# Replacements in a minibinder against a Lysobacter ABC transporter substrate-binding protein

The target was an ABC transporter substrate-binding protein from Lysobacter, possibly just one domain of it.

Target sequence: MPAAPFPAWLLRCLATLALAGLCACNAYPRDPEQTLARVQGGVLHAGVVHDPPFVVLAPGQAPSGPEVRLVEAFAARHDARVDWQVGTHDRLMQRLEDFGLDLVVGGTAPDSPWKKRVALSEPFRDLDESGTPVMRVLALPPGENAWQLDVEAYLRSDAARAHLASDAR

Starting binder: QSLIESLRDLIEAIINSIPSGFRRFRYRYRRRARRNGGRVSAEEIIELLIEAIRDAIDDIRFKIILFIRKLLQ

Modelled complex:
Amino acid sequence: MPAAPFPAWLLRCLATLALAGLCACNAYPRDPEQTLARVQGGVLHAGVVHDPPFVVLAPGQAPSGPEVRLVEAFAARHDARVDWQVGTHDRLMQRLEDFGLDLVVGGTAPDSPWKKRVALSEPFRDLDESGTPVMRVLALPPGENAWQLDVEAYLRSDAARAHLASDAR
Amino acid sequence: QSLIESLRDLIEAIINSIPSGFRRFRYRYRRRARRNGGRVSAEEIIELLIEAIRDAIDDIRFKIILFIRKLLQ
């Protein structure tokens, strides 16, 4: 018996009922700023930070790199264009938490202190210049939870993994 | 992942929902003010506060649901 006052099956039943009740009262996660719905067929406002080899910025050139292509492929799934906004990491994070951007790619570590102010995606694996796996995150607006789940579902997909593996060179 | 580490992560996420709620309220207030020519009535402020509280509660509920789902696996 796992807990002194309760058997394990009872705890599982209570947790399942609690989960069902929470889901029933609010059937799905929400975007208070309607990010997922707005991006569908529209514009994805993406902050981008120079972070080679993952994200490469050069003067007079469009952003490039495997994580840039990852974001472009994600936007294409929603029939959306990407509006790239270059800036310093801190400035882009401030825009993100003020709902001026839909995501930021590059410059964010999985343990970033910004996780207190914005949402970070579940980590995904990419390769550094040495070919060594590195765990990466995307930064997302805080509390746009349907948007976050949709981005994370894409990051788990085989299509996303293929972009990262094939485009690293 | 240990239960204690997962619970700590949940508590931190809940605590962080409060400052994020203030930023959302400020964003909506400024958006409403721009639409109204610079003024936001007391009734509109109350509406924005109710929306911010609802959204914070929904965000916390979402984080709890994710925690429970992780626990059941």
């Amino acid at each position: 018996m796992p807990a002194a006052p309760f058997p394990a099956w009872l705890l599982r039943c209570l947790a399942t009922l609690a989960l069902a009740g929470l889901c029933a009262c609010n059937a799905y996660p929400r975007d208070p700023e309607q990010t997922l719905a707005r991006v569908q067929g529209g514009v994805l406002h993406a902050g981008v930070v120079h972070d080679p080899p993952f994200v490469v910025l050069a003067p007079g050139q469009a952003p490039s790199g495997p994580e840039v292509r990852l974001v472009e492929a994600f936007a294409a799934r929603h029939d959306a264009r990407v509006d790239w906004q270059v800036g310093t990491h801190d400035r882009l994070m401030q825009r993100l938490e003020d709902f001026g951007l839909d995501l930021v790619v590059g410059g964010t570590a999985p343990d970033s202190p910004w996780k207190k102010r914005v949402a970070l995606s579940e980590p995904f694996r990419d390769l550094d210049e040495s070919g060594t796996p590195v765990m990466r995150v995307l930064a997302l607006p805080p509390g746009e939870n349907a948007w976050q789940l949709d981005v994370e579902a894409y990051l788990r997909s085989d299509a996303a993994r293929a972009h990262l593996a094939s485009d690293a060179r | 992942q240990s239960l204690i580490e997962s619970l700590r992560d949940l508590i931190e996420a809940i605590i962080n929902s409060i400052p994020s709620g203030f930023r959302r309220f400020r964003y909506r207030y400024r958006r409403r003010a721009r639409r109204n020519g610079g003024r936001v009535s007391a009734e509109e402020i109350i509406e924005l506060l109710i929306e911010a509280i609802r959204d914070a509660i929904d965000d916390i509920r979402f984080k709890i649901i994710l925690f429970i789902r992780k626990l059941l696996q």

All structures were modelled, and all effects on binding were predicted from those models, not measured.

## Trial 1

The first trial combined p.Asn16Phe + p.Pro19Tyr + p.Arg24Tyr in the binder's first helix. Asn16 had rested against target Lys116, and Pro19 had no steady contact. Arg24 had packed on target Pro32 and Phe99, formed salt bridges with Glu33 and Glu144, and hydrogen-bonded to the Pro142 backbone.

Under these replacements, predicted affinity moved upward, and the variant became the running best. Phe16 spread over target Lys116, Arg117, Val118 and Pro142. Tyr24 traded the salt bridges for wider packing and hydrogen bonds along the target's 142–144 loop. Tyr19 made no steady contact, although removing proline may have steadied the helix. Any of the three could have contributed.

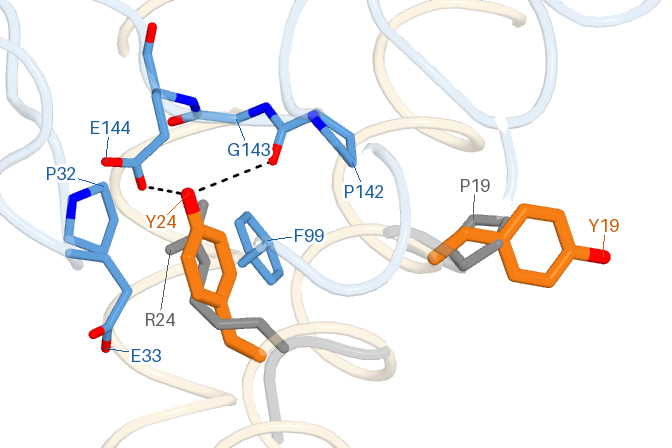
Close-up of p.Arg24Tyr and p.Pro19Tyr with target Pro32, Glu33, Phe99 and Pro142–Glu144, showing old side chains in gray, new ones in orange and target residues in blue. Dashes in these pictures mark polar contacts in a single prediction; the text goes by what most predictions agree on, which may be fewer bonds.

## Trial 2

Next came p.Ile53Leu + p.Arg61Ile in the second helix. Ile53 had no steady target contact, while Arg61 had hydrogen-bonded to the backbone of target Leu22 and packed on Asn26.

This variant brought no predicted gain or loss, so the running best stood. Neither new residue held a contact, which suggested that the Arg61 interactions were dispensable.

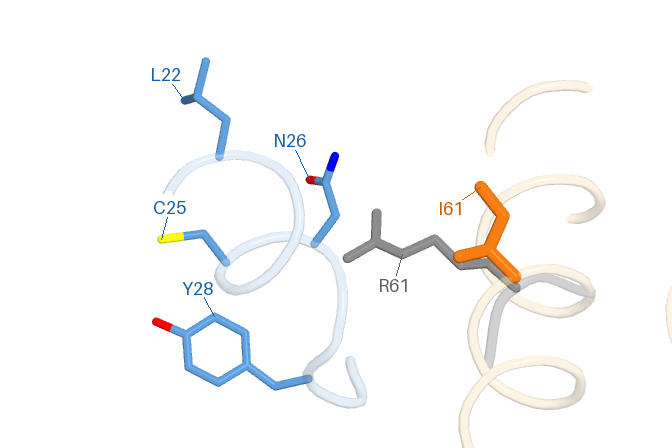
Close-up of p.Arg61Ile with target Leu22, Cys25, Asn26 and Tyr28.

## Trial 3

The replacements were p.Arg28Lys + p.Arg30Val + p.Arg69Pro. Binder Arg28 had paired with target Glu33 and hydrogen-bonded to the Pro32 backbone. Binder Arg30 had paired with target Asp98, and Arg69 had leaned on target Leu19.

The verdict was probably a much worse binder, and it was discarded. The model could not place it reliably. Lost arginine contacts and a proline inside the second helix were both plausible causes.

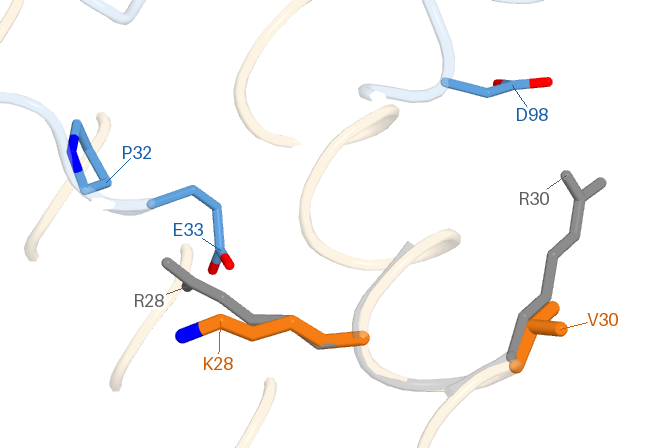
Close-up of p.Arg28Lys and p.Arg30Val with target Pro32, Glu33 and Asp98, the variant overlaid on the earlier pose.

## Trial 4

This trial made p.Phe16His + p.Asp58Leu. Phe16 had covered target Lys116–Val118 and Pro142, and Asp58 had formed a salt bridge with target Arg30.

With this pair, predicted affinity fell steeply, and the running best was retained. No trustworthy binding mode emerged. The more polar histidine may have suited the patch less well, and leucine could not form a salt bridge, but the effects were not separable.

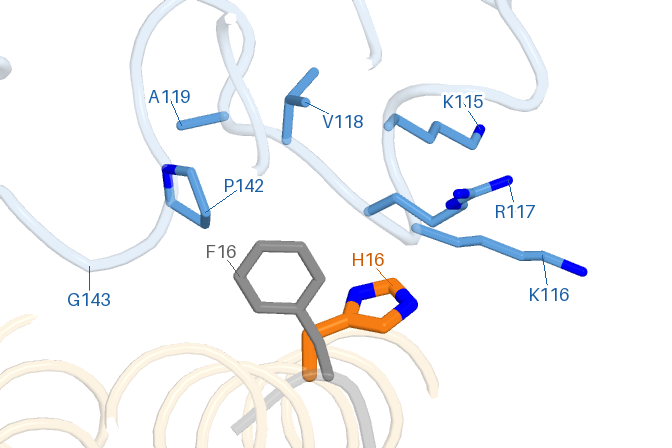
Close-up of p.Phe16His with target Lys115–Ala119, Pro142 and Gly143.

## Trial 5

Here p.Phe16Asn + p.Tyr24Arg + p.Asp58Asn restored two starting residues and removed a charge. Phe16 had covered the patch around target Arg117, Tyr24 had gripped the target's 142–144 loop, and Asp58 had paired with target Arg30.

The variant was a drop, predicted to bind far worse. Asn16 reached only target Lys116, and Arg24 regained its salt bridges but packed less widely. Asn58 still touched target Arg30, which lost its salt bridges to binder positions 55 and 58. The result fitted the idea that the two aromatic rings mattered, without isolating either.

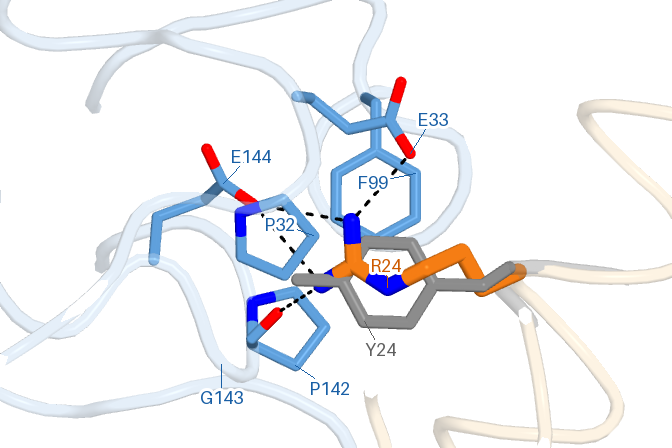
Close-up of p.Tyr24Arg with target Pro32, Glu33, Phe99 and Pro142–Glu144.

## Trial 6

The next set was p.Arg28Phe + p.Ile68Leu + p.Leu72Gly. Arg28 had held target Pro32 and Glu33, Ile68 had grazed target Leu19, and Leu72 had packed on target Ala15.

This was probably a far weaker binder, and it was set aside. Its position on the target was uncertain. Phenylalanine could not supply arginine's polar contacts, and glycine may have loosened the helix end.

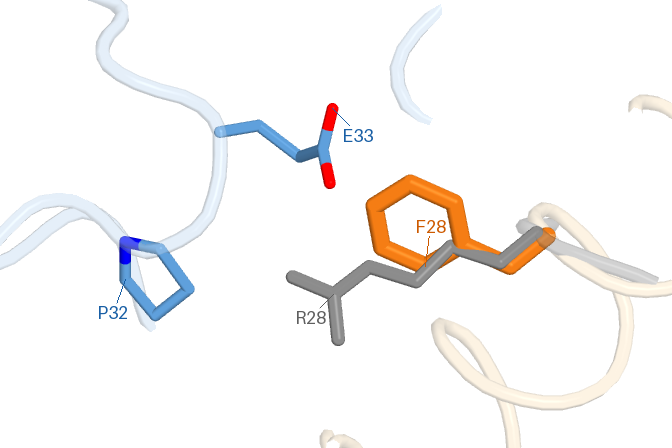
Close-up of p.Arg28Phe with target Pro32 and Glu33, the variant overlaid on the earlier pose.

## Trial 7

A single replacement, p.Asp59Glu, lengthened a second-helix side chain that had hydrogen-bonded to target Asn145.

Under p.Asp59Glu, predicted affinity moved sharply downward, leaving the running best unchanged. Glu59 only brushed target Gly143 and Asn145, and the hydrogen bond was gone. Since the charge was the same, the extra methylene probably carried the carboxylate out of position.

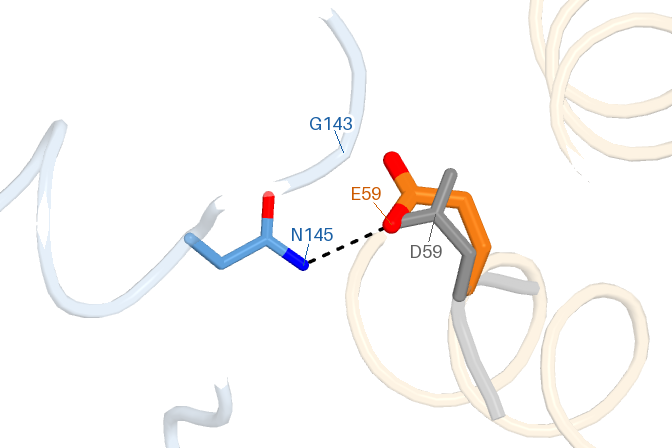
Close-up of p.Asp59Glu with target Gly143 and Asn145.

## Trial 8

Also tested alone, p.Phe62Tyr added a hydroxyl to a ring that had packed on target Tyr28, Pro29, Asn145 and Leu149.

The variant was a keeper, predicted to bind better, and became the running best. Tyr62 retained only the contacts with target Pro29 and Asn145. A more polar ring might suit that spot, but the contacts did not explain the gain.

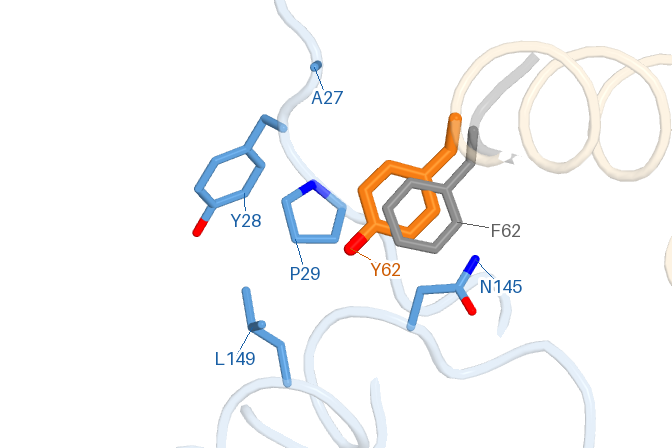
Close-up of p.Phe62Tyr with target Ala27, Tyr28, Pro29, Asn145 and Leu149.

## Trial 9

This trial paired p.Arg23Ala + p.Asp58Asn. Arg23 had formed a salt bridge with target Glu97, packed on Pro142 and hydrogen-bonded to the Arg117 backbone, close to that residue's positive charge. Asp58 had paired with target Arg30.

The call was probably a better binder, and it took over as the running best. Ala23 lightly touched target Glu97, Phe99 and Pro142, while Asn58 had no steady contact. Binder Tyr19 now hydrogen-bonded to target Glu97 and packed on Arg117, and Phe16 reached target Ala119. Removing Arg23 may have relieved repulsion and made room for Tyr19, though it was not tested alone.

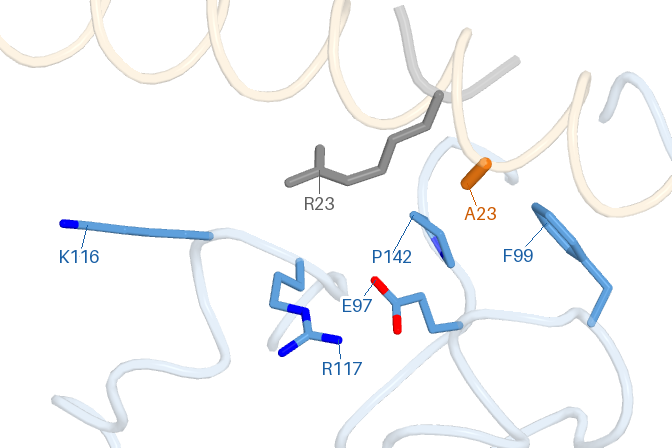
Close-up of p.Arg23Ala with target Glu97, Phe99, Lys116, Arg117 and Pro142.

## Trial 10

The replacements were p.Ser20Ala + p.Ile65Arg + p.Arg69Glu. Ser20 had rested on target Pro142, Ile65 on target Leu19 and Leu22, and Arg69 on target Leu19.

With these three, predicted affinity dropped a long way, and none was carried forward. The binder adopted a different pose, with Ala20 grazing target Asp90, Pro113 and Trp114, and neither Arg65 nor Glu69 in steady contact. The new charges may have been unwelcome beside the target's leucines.

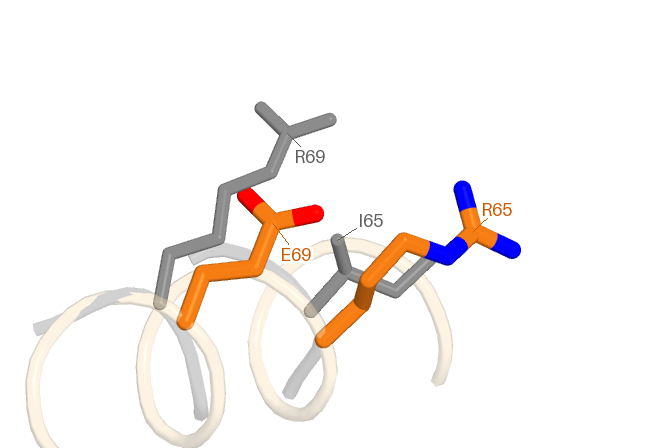
Close-up of p.Ile65Arg and p.Arg69Glu, the old binder overlaid on the new pose, with no target residue near enough to draw.

## Trial 11

Here p.Ile65Arg was tried by itself, replacing the side chain that had packed on target Leu19 and Leu22.

The variant was another drop, predicted to bind much worse. Arg65 merely skimmed target Cys25, Asn26 and Ala27. Binder Ile68 lost target Leu19, and binder Arg28 lost its hydrogen bond to target Pro32. This replacement was damaging on its own, probably because a long, charged side chain fitted the hydrophobic patch poorly.

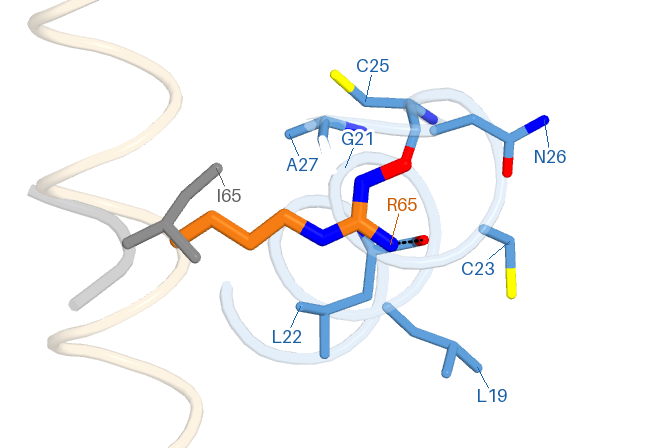
Close-up of p.Ile65Arg with target Leu19, Gly21, Leu22, Cys23 and Cys25–Ala27.

## Trial 12

Next was p.Ile15Glu + p.Ser20Ala + p.Asp59Ser. Ile15 had no steady contact, Ser20 had packed on target Pro142, and Asp59 had hydrogen-bonded to target Asn145.

This was probably a stronger binder, and it became the running best. Glu15 stayed clear of the target, while Ala20 and Ser59 kept their predecessors' contacts, so the source of the gain was unclear. Alanine generally favors helices, which may have helped. Serine, unlike glutamate in trial 7, preserved the bond to target Asn145, suggesting that a short reach mattered more than charge.

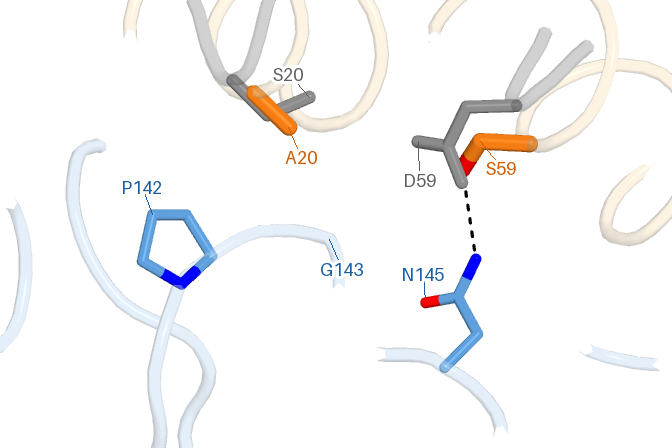
Close-up of p.Ser20Ala and p.Asp59Ser with target Pro142, Gly143 and Asn145.

## Trial 13

The lone replacement p.Lys63Thr changed a second-helix residue that had only grazed target Asn145.

Under p.Lys63Thr, predicted affinity moved far downward, and the running best stayed. Thr63 made no steady contact. Losing so faint a touch hardly explained the fall, although beta-branched threonine may have weakened the helix.

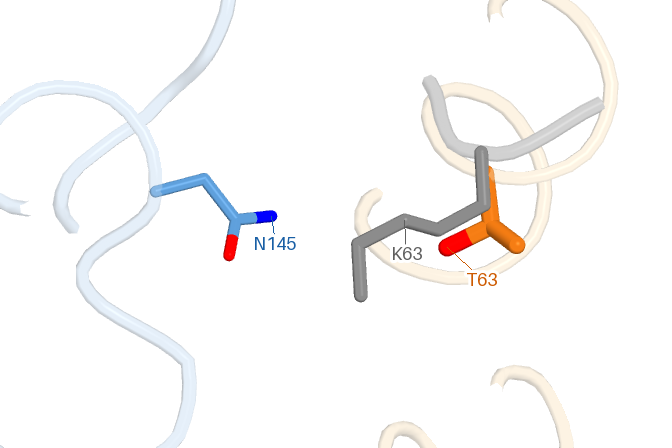
Close-up of p.Lys63Thr with target Asn145.

## Trial 14

This trial joined p.Tyr27Met + p.Ile68Ala. Tyr27 had packed on target Glu33 and Phe99, and Ile68 on target Leu19.

The variant showed neither gain nor loss in predicted binding and was not adopted. Met27 covered the same two target residues, while Ala68 lost contact. Unless opposing effects cancelled, position 27 did not need a ring and Ile68 contributed little.

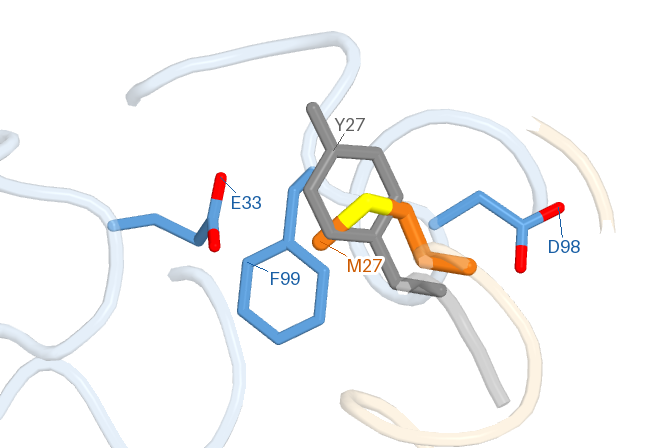
Close-up of p.Tyr27Met with target Glu33, Asp98 and Phe99.

## Trial 15

The set was p.Tyr19Phe + p.Arg31Lys + p.Ile65Met. Tyr19 had hydrogen-bonded to target Glu97 and packed on Arg117, Arg31 had paired with target Glu33, and Ile65 had touched target Leu22 and Ala27.

The verdict was probably a much poorer binder, so it was rejected. Phe19 packed on target Lys116 and Arg117 but lacked the hydroxyl for Glu97. Neither Lys31 nor Met65 held a contact. Each conservative replacement had lost an interaction, and their shares of the damage were unknown.

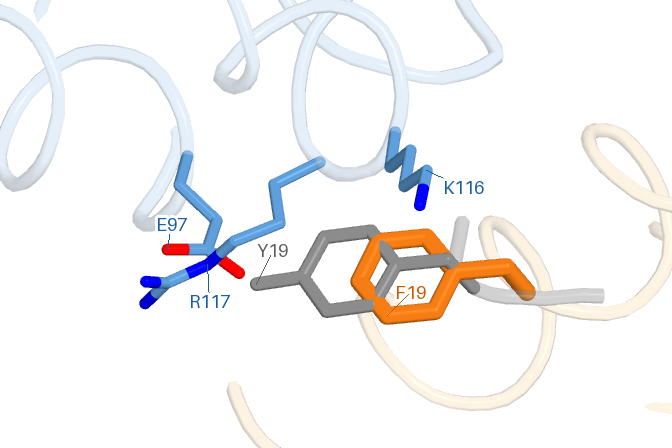
Close-up of p.Tyr19Phe with target Glu97, Lys116 and Arg117.

## Trial 16

Here p.Arg28Phe was made alone. Arg28 had formed a salt bridge with target Glu33 and a hydrogen bond to the Pro32 backbone.

With phenylalanine there, predicted affinity plunged, and the running best was kept. The model found no dependable placement. As nothing else had changed, the arginine's two polar contacts looked important for anchoring the binder.

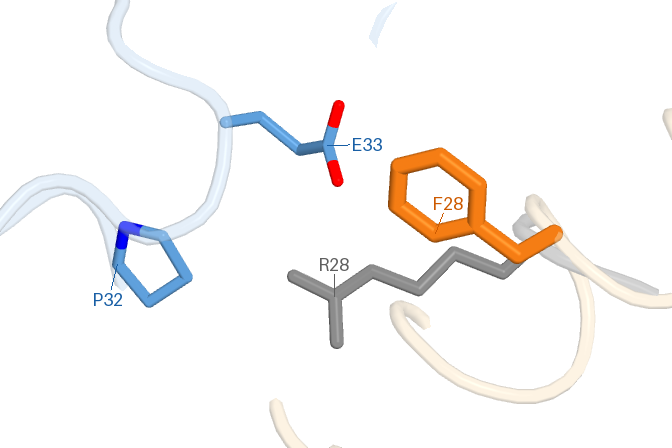
Close-up of p.Arg28Phe beside target Pro32 and Glu33, the variant superposed on the earlier pose.

## Trial 17

This trial made p.Arg28Ala + p.Arg69Lys. Arg28 had held target Pro32 and Glu33, whereas Arg69 had only brushed target Ala27.

The variant was a drop, with far worse predicted binding, and again could not be placed reliably. Despite the second replacement, the pattern pointed to position 28: every variant carrying lysine, phenylalanine or alanine there had lost a dependable pose.

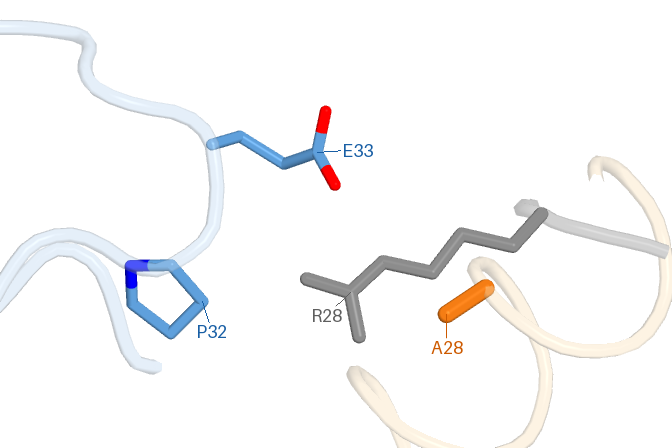
Close-up of p.Arg28Ala with target Pro32 and Glu33, the variant overlaid on the earlier pose.

## The overall best and what the target favored

The overall best was the trial 12 design, carrying the replacements from trials 1, 8, 9 and 12. It was predicted to bind far better than the starting binder, with a confidently modelled interface.

Final binder: QSLIESLRDLIEAIEFSIYAGFAYFRYRYRRRARRNGGRVSAEEIIELLIEAIRDAINSIRYKIILFIRKLLQ

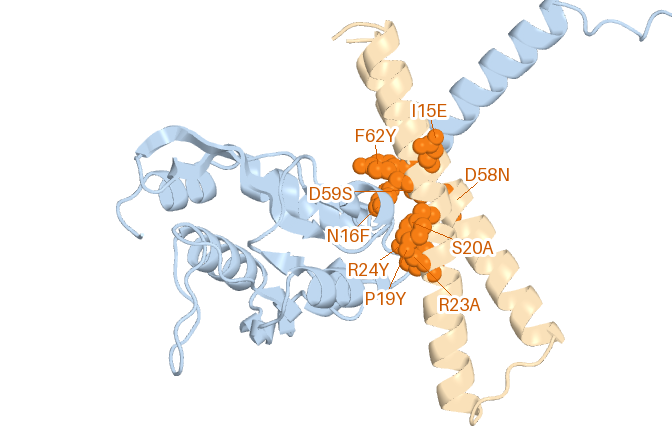
The whole final complex, with the target in pale blue, the binder in pale orange and side chains that differ from the start as orange spheres.

On the first helix, the predictions favored Arg28 against target Pro32 and Glu33, with binder Arg26, Arg30 and Arg31 also pairing with the acidic target residues Glu97, Asp98 and Glu33. They favored aromatics at binder positions 16, 19 and 24, though none was tested alone: phenylalanine over target Lys116–Ala119, tyrosine reaching Glu97, and tyrosine along the 142–144 loop. Small residues suited binder positions 20 and 23, and position 27 accepted tyrosine or methionine against target Phe99.

On the second helix, they favored a short hydrogen-bonding side chain at 59 for target Asn145, tyrosine at 62 against target Pro29, and isoleucine at 65 against target Leu22. Binder positions 53, 61 and 68 appeared more forgiving, and position 58 did not need its charge.

The clearest things to avoid, according to the predictions, were replacing binder Arg28, lengthening position 59 to glutamate, putting arginine at 65 and, for less obvious reasons, putting threonine at 63.